The binder covers a patch on an FxLYD domain-containing protein from Actinoallomurus, where several strands and their neighboring loops present a mix of nonpolar, polar and charged side chains. The binder is a 93-residue minibinder. All complexes described here are computer models, and the binding outcomes are predicted from them, not measured.

Target sequence, possibly one domain of the protein: MRRALILAATAGLLAGCGGQHRGSAAGPPEKDVRLTSCVLSRKLHAGVVHGVITNTAGRAAGYVVQIDIIDGGGNPVDTALHAETEVAPGANVKFSASGVQTYNGKITCRVASVQRTPR

Starting binder: QLSKEVQELLRKARKGKDDPAKSPAVREFYRYFFYLAEKNPDPRVFEEKAKVILDELKKGGKIYAFPALDKDGKPGPPIVATFTKKDLDDILN

Folding the sequences together gives this model.
């Protein structure tokens, strides 16, 4: 191995371990979202979900929340989406989101994904 | 049946979804808004859903998340649009 290249490569590997630990410090972004209701709105003829985003990351962050709306047979029938530009550290943000399609059957809701982007 | 505001936005969406003079974010929003009309053929239901969108945009929301549509009109991964002031003026005015 070349002497200068060896030190850079080895240091990169150890730094990679430190960099990998960084994700653990923030915790998974899905833990930041709690759904509080999932109801079929007669006005909208669609699923309406309410929830709370709590930023636990220790810094301001943007959020994108994707919620599956699921029928009585367990099939996804619609999607509700919500975005926040910036949520302060430790802040609680209430949100509502609705489905796109007309649906009048029984539903449940599940967080499908949460994207948290540091600001 | 549709309010004047929703009728006007639907007209803008029909023209604007394929207009290269519009920003990419505005074109994708117009595609979504037109798709929303197609999925909600009852104008009373469409009006209520459209009013929710308009109310959110009027609050000055600069980020809006909605489904992307493929060439067959089927939903794909979500789009997160960041609207400039000019983009919001285009949609709302």
């Amino acid at each position: 191995m070349r002497r200068a290249l060896i030190l850079a490569a080895t240091a990169g590997l150890l730094a990679g371990c430190g960099g990998q630990h960084r994700g653990s410090a923030a915790g998974p972004p899905e833990k930041d979202v709690r759904l509080t209701s999932c109801v079929l709105s007669r006005k909208l003829h669609a699923g309406v979900v309410h929830g709370v985003i709590t930023n636990t990351a220790g810094r301001a962050a943007g959020y994108v929340v994707q919620i599956d709306i699921i029928d009585g047979g367990g099939n996804p029938v619609d999607t509700a989406l919500h975005a926040e530009t910036e949520v302060a550290p430790g802040a609680n943000v209430k949100f509502s989101a609705s489905g796109v399609q007309t649906y009048n059957g029984k539903i449940t809701c599940r967080v499908a994904s949460v994207q948290r982007t540091p600001r | 049946q549709l309010s004047k505001e929703v009728q006007e936005l639907l007209r803008k969406a029909r023209k604007g979804k394929d207009d290269p003079a519009k920003s990419p974010a505005v074109r994708e929003f117009y595609r979504y808004f037109f798709y929303l009309a197609e999925k909600n053929p009852d104008p009373r239901v469409f009006e209520e859903k459209a009013k929710v969108i308009l109310d959110e945009l009027k609050k000055g929301g600069k980020i809006y998340a909605f489904p992307a549509l493929d060439k067959d009109g089927k939903p794909g991964p979500p789009i997160v649009a960041t609207f400039t002031k000019k983009d919001l003026d285009d949609i709302l005015n």

Each candidate is made from the template, the best design so far, and compared with it. Edited positions are always the binder's.

## Candidate 1

The edits are V to Y at position 45, K to R at 58 and I to H at 63. V45, in helix 3, rests on target H45; K58 has no steady contact; and the loop residue I63 lies against target A83 and T85. For this variant, binding probably improves, and it becomes the template.

Y45 covers target L44 as well as H45, H63 keeps only target T85, and R58 makes no lasting contact. The broader aromatic surface may help, though no edit is tested alone.

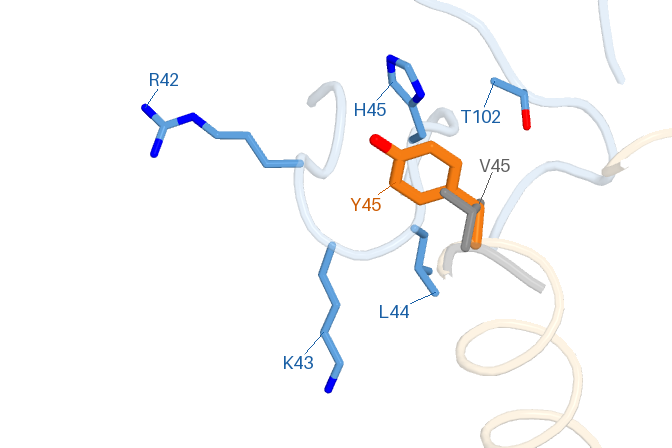
V to Y at position 45 near target K43, L44 and H45, with the old side chain gray, the new one orange and target residues blue. Here and below, any dashes link polar atoms that lie close in one sampled model; some don't hold up in repeat predictions, and the text doesn't count them.

## Candidate 2

The edits are L to A at position 36, K to P at 49 and F to L at 66. L36, in helix 2, packs against target V100. K49, in helix 3, touches target L44 and V100 and hydrogen-bonds to their backbones, while F66 grazes target L81. The predicted binding outlook is strongly negative.

No reliable bound arrangement emerges. Proline cannot supply lysine's hydrogen bonds and may distort the helix, and alanine offers less nonpolar surface.

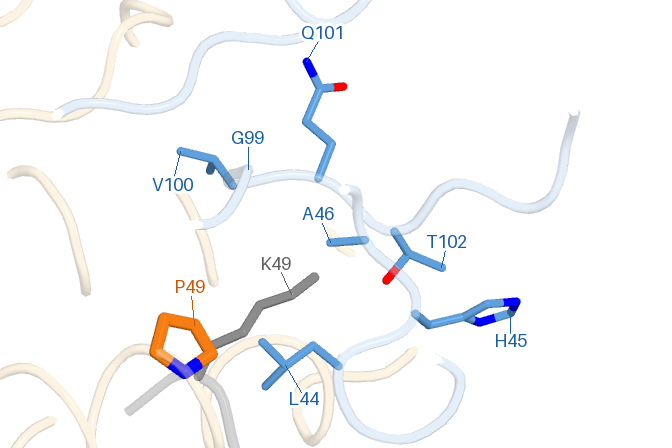
K to P at position 49, overlaid on the template's pose, near target L44, V100 and Q101.

## Candidate 3

The edits are L to F at position 36, A to M at 65 and P to A at 78. L36 contacts target V100, the loop residue A65 brushes target L81, H82 and A83, and P78, in strand 2, sits on target V64 and L81. With these edits, predicted affinity falls sharply.

The binder's placement becomes uncertain. Larger residues at 36 and 65 may crowd the interface while A78 covers less of it.

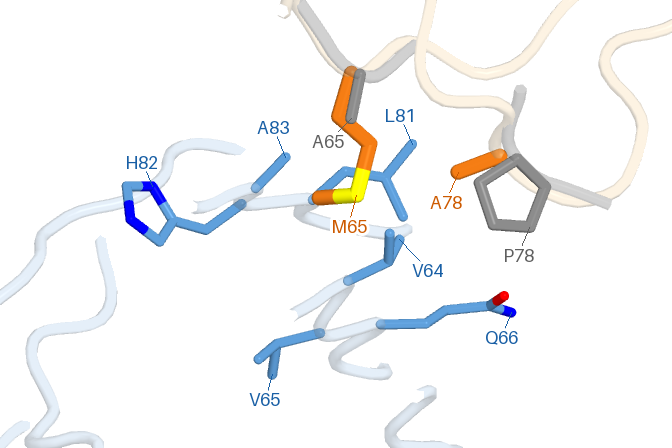
A to M at position 65 and P to A at 78, overlaid on the template's pose, near target V64, L81 and H82.

## Candidate 4

The edits are Y to I at position 32 and A to I at 65. Y32, in helix 2, leans on target V100, and A65 skims target L81 to A83. Binding probably deteriorates greatly.

The model finds no convincing complex. Branched isoleucine may lack tyrosine's reach at 32 or fit the loop poorly at 65.

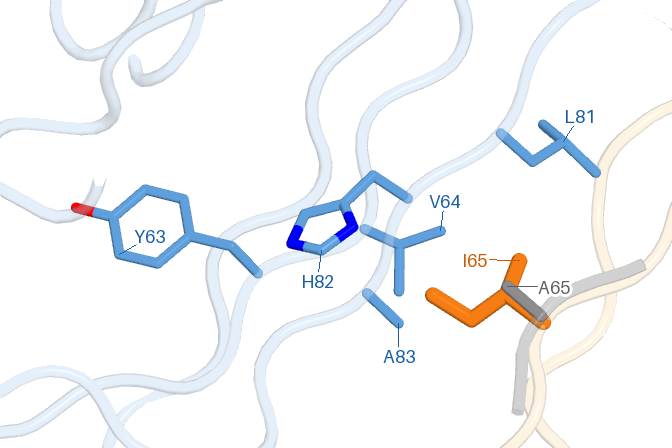
A to I at position 65, overlaid on the template's pose, near target L81, H82 and A83.

## Candidate 5

The edits are Y to R at position 32 and Y to F at 45. Y32 touches target V100, and Y45 covers target L44 and H45. The outlook for binding is likely much worse.

F45 keeps both partners, but R32 has no steady contact. Binder Y35 loses target V100 and binder K39 loses target Q101, although A65 settles on target L81. A charge beside the nonpolar valine is the likelier cause, but the missing hydroxyl at 45 cannot be excluded.

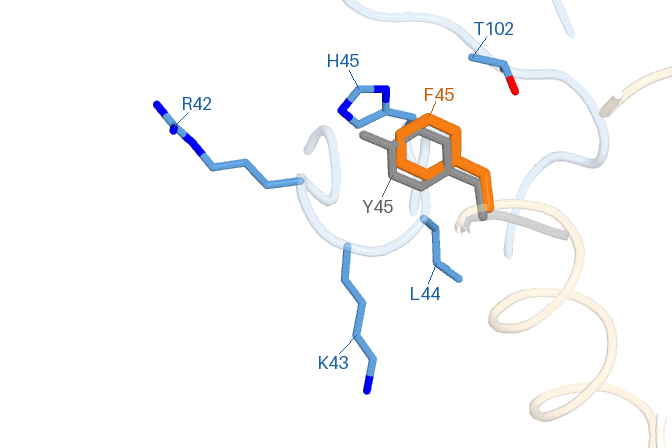
Y to F at position 45 near target K43, L44 and H45.

## Candidate 6

The edits are E to D at position 48, A to G at 65 and P to S at 78. E48, in helix 3, forms a salt bridge with target K43, A65 lightly touches target L81 to A83, and P78 contacts target V64 and L81. Affinity is expected to drop steeply.

No dependable pose results. Aspartate may be too short for the salt bridge, and glycine and serine give up rigidity and nonpolar surface.

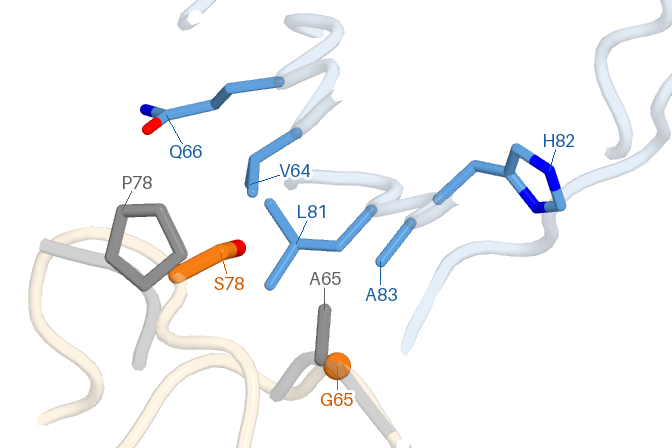
P to S at position 78 and A to G at 65, overlaid on the template's pose, near target V64, L81 and A83.

## Candidate 7

The only edit is P to I at position 78, where proline rests on target V64 and L81. For this variant, binding probably weakens severely.

This edit alone leaves the binder without a well-defined placement. Isoleucine is also nonpolar, so proline's compact shape or backbone constraint seems to matter, consistent with the alanine and serine variants.

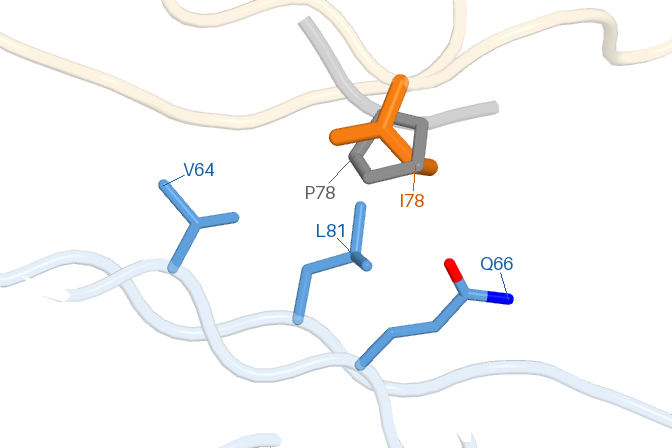
P to I at position 78 near target V64, Q66 and L81.

## Candidate 8

The edits are D to Y at position 19, N to D at 40 and Y to E at 45. D19 has no steady contact. The loop residue N40 hydrogen-bonds to the target's V100 backbone and T102, and Y45 lies on target L44 and H45. The predicted outlook is markedly unfavorable.

The modeled complex is unreliable. Aspartate lacks asparagine's side-chain hydrogen-bond donor, and glutamate replaces a packing ring with a charge; either could be responsible.

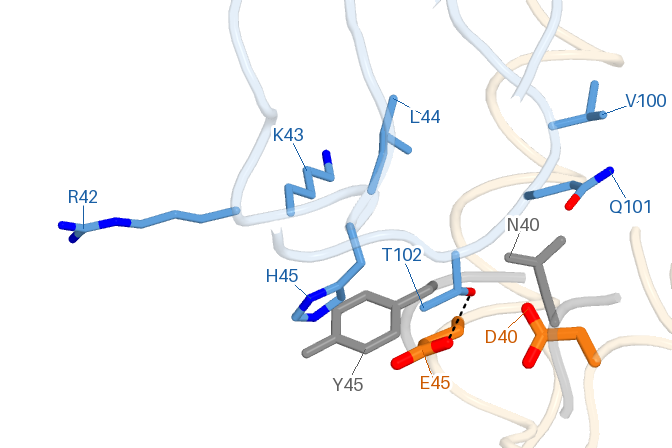
Y to E at position 45 and N to D at 40 near target L44, H45, V100 and T102.

## Candidate 9

The edit is I to V at position 79, a strand 2 residue with no steady target contact. Predicted affinity holds about level, and the template stays.

V79 makes no lasting contact either, which probably explains why losing a methyl group matters little.

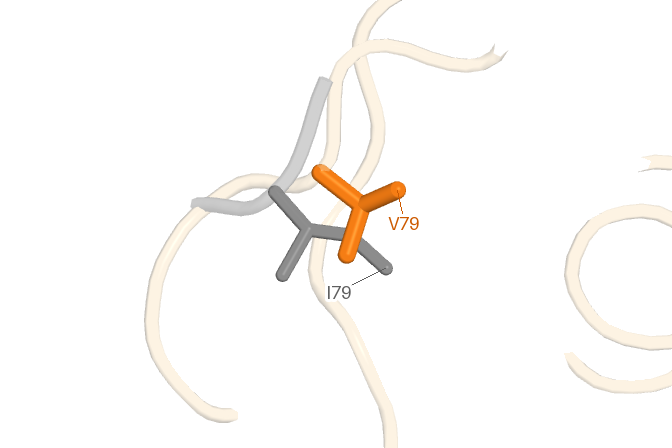
I to V at position 79, with no target residue close enough to draw.

## Candidate 10

The edits are Y to L at position 32 and F to L at 66. Y32 packs against target V100, and F66, in strand 1, just reaches target L81. Binding probably worsens substantially.

No credible docking remains. Nonpolar character alone appears insufficient at one or both sites, where the rings may also support the binder's fold.

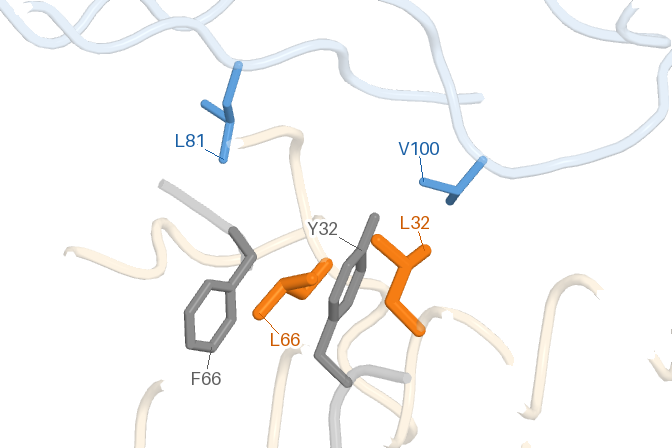
Y to L at position 32 and F to L at 66 near target V100 and L81.

## Candidate 11

The edits are F to G at position 34, in helix 2, and L to V at 69, in strand 1. Neither old residue has a steady target contact. The binding outlook is likely positive, and this candidate becomes the template.

Neither new residue engages the target, and binder P78 loses target V64. The contacts do not explain the gain.

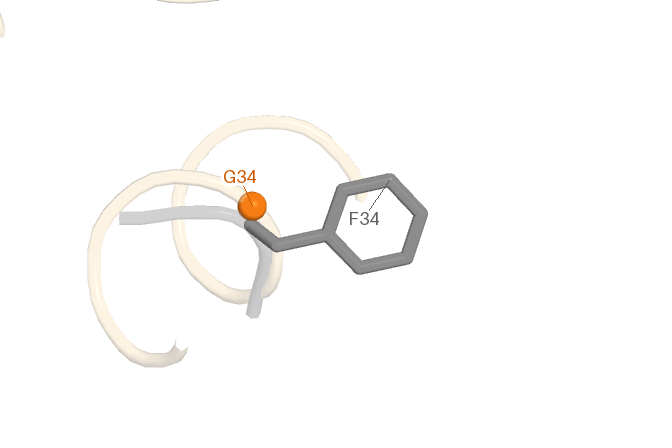
F to G at position 34, with no target residue close enough to draw.

## Candidate 12

The edits are Y to T at position 32 and Y to K at 45. In this template Y32 only grazes target V100, while Y45 covers target L44 and H45. Computed affinity falls a long way.

The binder has no clear bound position. Both rings are gone, and K45 may be repelled by nearby target R42 and K43.

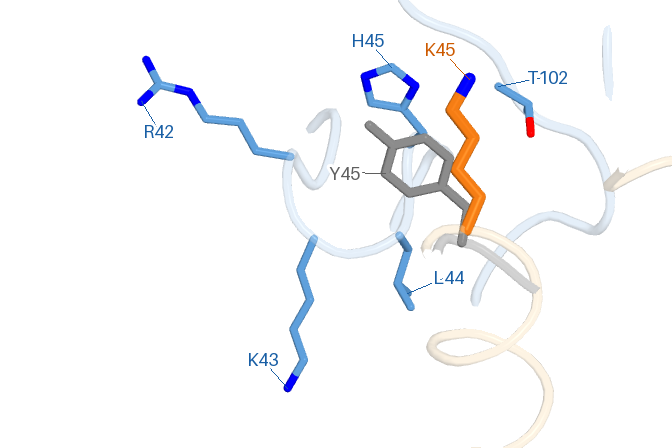
Y to K at position 45, overlaid on the template's pose, near target R42, K43, L44 and H45.

## Candidate 13

The edit is A to P at position 81, a binder loop residue with no steady target contact. Binding probably strengthens, and the edit is carried forward.

P81 forms no contact of its own, but binder Y45 gains a hydrogen bond to target H45. Binder H63 leaves target T85, packs on target H82 and forms a backbone-to-backbone hydrogen bond with target A83, while binder P67 loses target L81. Proline may stiffen the loop and so reseat the binder.

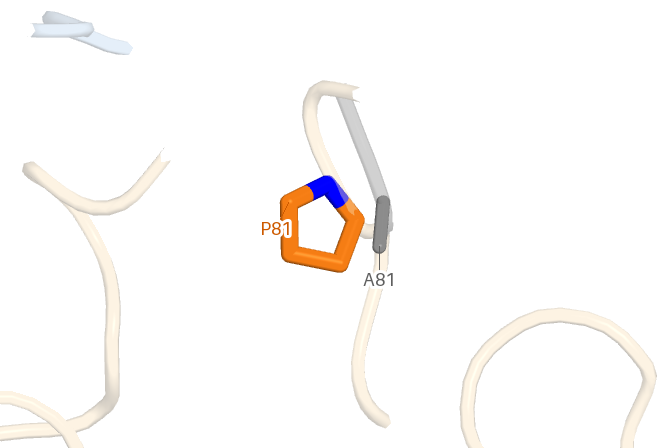
A to P at binder position 81, with no target residue close enough to draw.

## Candidate 14

The edits are L to D at position 36, N to D at 40 and Y to E at 45. L36 touches target V100, N40 hydrogen-bonds to target V100 and T102, and Y45 engages target L44 and H45. The predicted outlook is far poorer.

No trustworthy pose appears. Carboxylates are costly to bury and probably suit neither the nonpolar side chains nor the backbone carbonyls here.

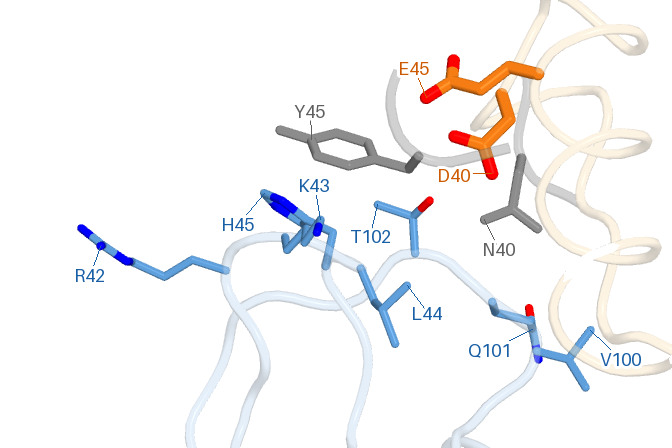
Y to E at position 45 and N to D at 40, overlaid on the template's pose, near target L44, H45, V100 and T102.

## Candidate 15

The edits are E to L at position 48, K to N at 49 and A to V at 65. E48 pairs with target K43, K49 hydrogen-bonds to the backbone of target L44, V100 and Q101, and A65 brushes target L81 and A83. Affinity is predicted to decline heavily.

The binding geometry is unresolved. Leucine cannot form the salt bridge, and asparagine probably cannot match lysine's reach.

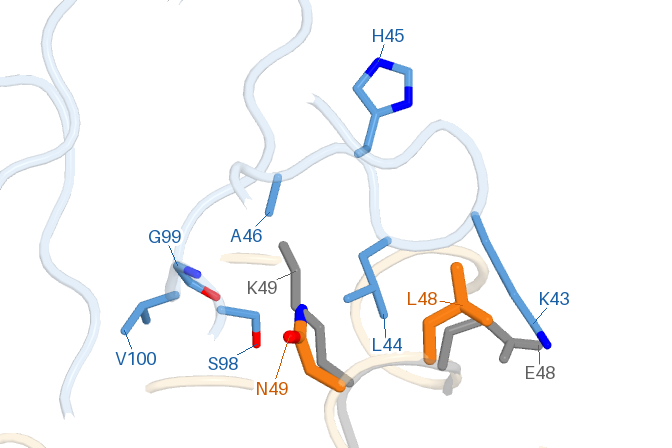
K to N at position 49 and E to L at 48, overlaid on the template's pose, near target K43, L44 and V100.

## Candidate 16

The edit is L to Y at position 36, where leucine packs against target V100. Binding probably suffers greatly.

Y36 still touches target V100, but binder Y35 loses it, and Y45 loses its hydrogen bond to target H45. New contacts from binder K49 to target T102 and binder V52 to target L44 apparently do not compensate. The larger ring may shift the helices, an explanation that also fits the phenylalanine variant.

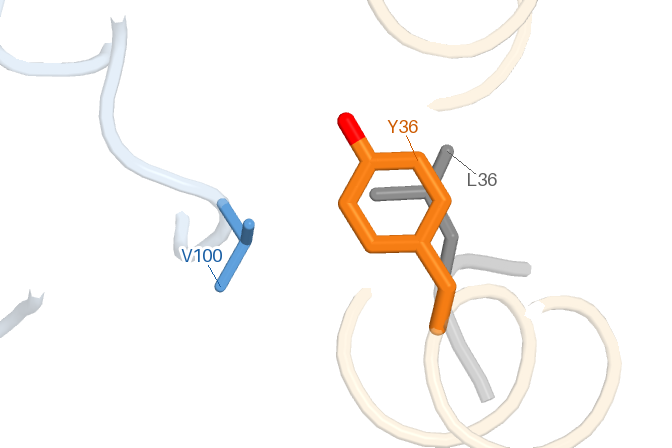
L to Y at position 36 beside target V100.

## Final design and target preferences

The best design is candidate 13. It carries V to Y at position 45, K to R at 58, I to H at 63, F to G at 34, L to V at 69 and A to P at 81. Its modeled interface is confident, and its predicted binding is far better than the starting binder's.

Final binder: QLSKEVQELLRKARKGKDDPAKSPAVREFYRYFGYLAEKNPDPRYFEEKAKVILDELRKGGKHYAFPAVDKDGKPGPPIVPTFTKKDLDDILN

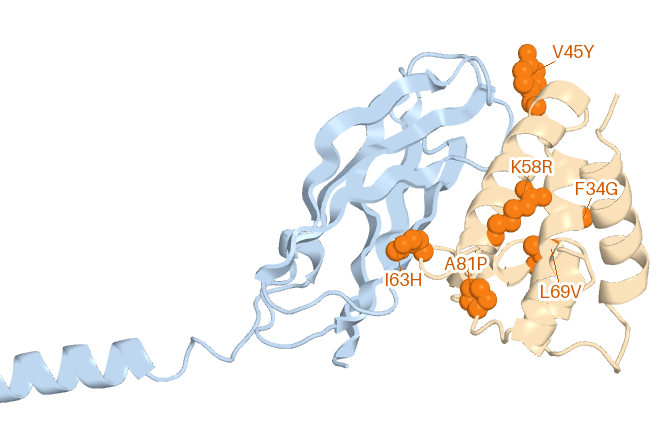
The final complex, with the target pale blue, the binder pale orange and side chains that differ from the start as orange spheres.

The predictions favor nonpolar cover for target V100 from binder Y32, Y35 and L36, with K39 against target Q101. They favor hydrogen-bond donors for the target's loop backbone, supplied by N40 and the long K49, along with glutamate at 48 for target K43 and tyrosine at 45 for target L44 and H45. On the target's strands, binder H63 engages H82, A83 and E84, binder P78 covers L81, and binder V80 covers V64 and A83. Proline at binder position 81 appears to help indirectly.

The clearest changes to avoid are tyrosine at 36 and isoleucine at 78, each unfavorable alone. The predictions also disfavor replacing Y32 or A65, losing E48 or K49, and placing charges at 36, 40 or 45, although that evidence comes only from combined edits.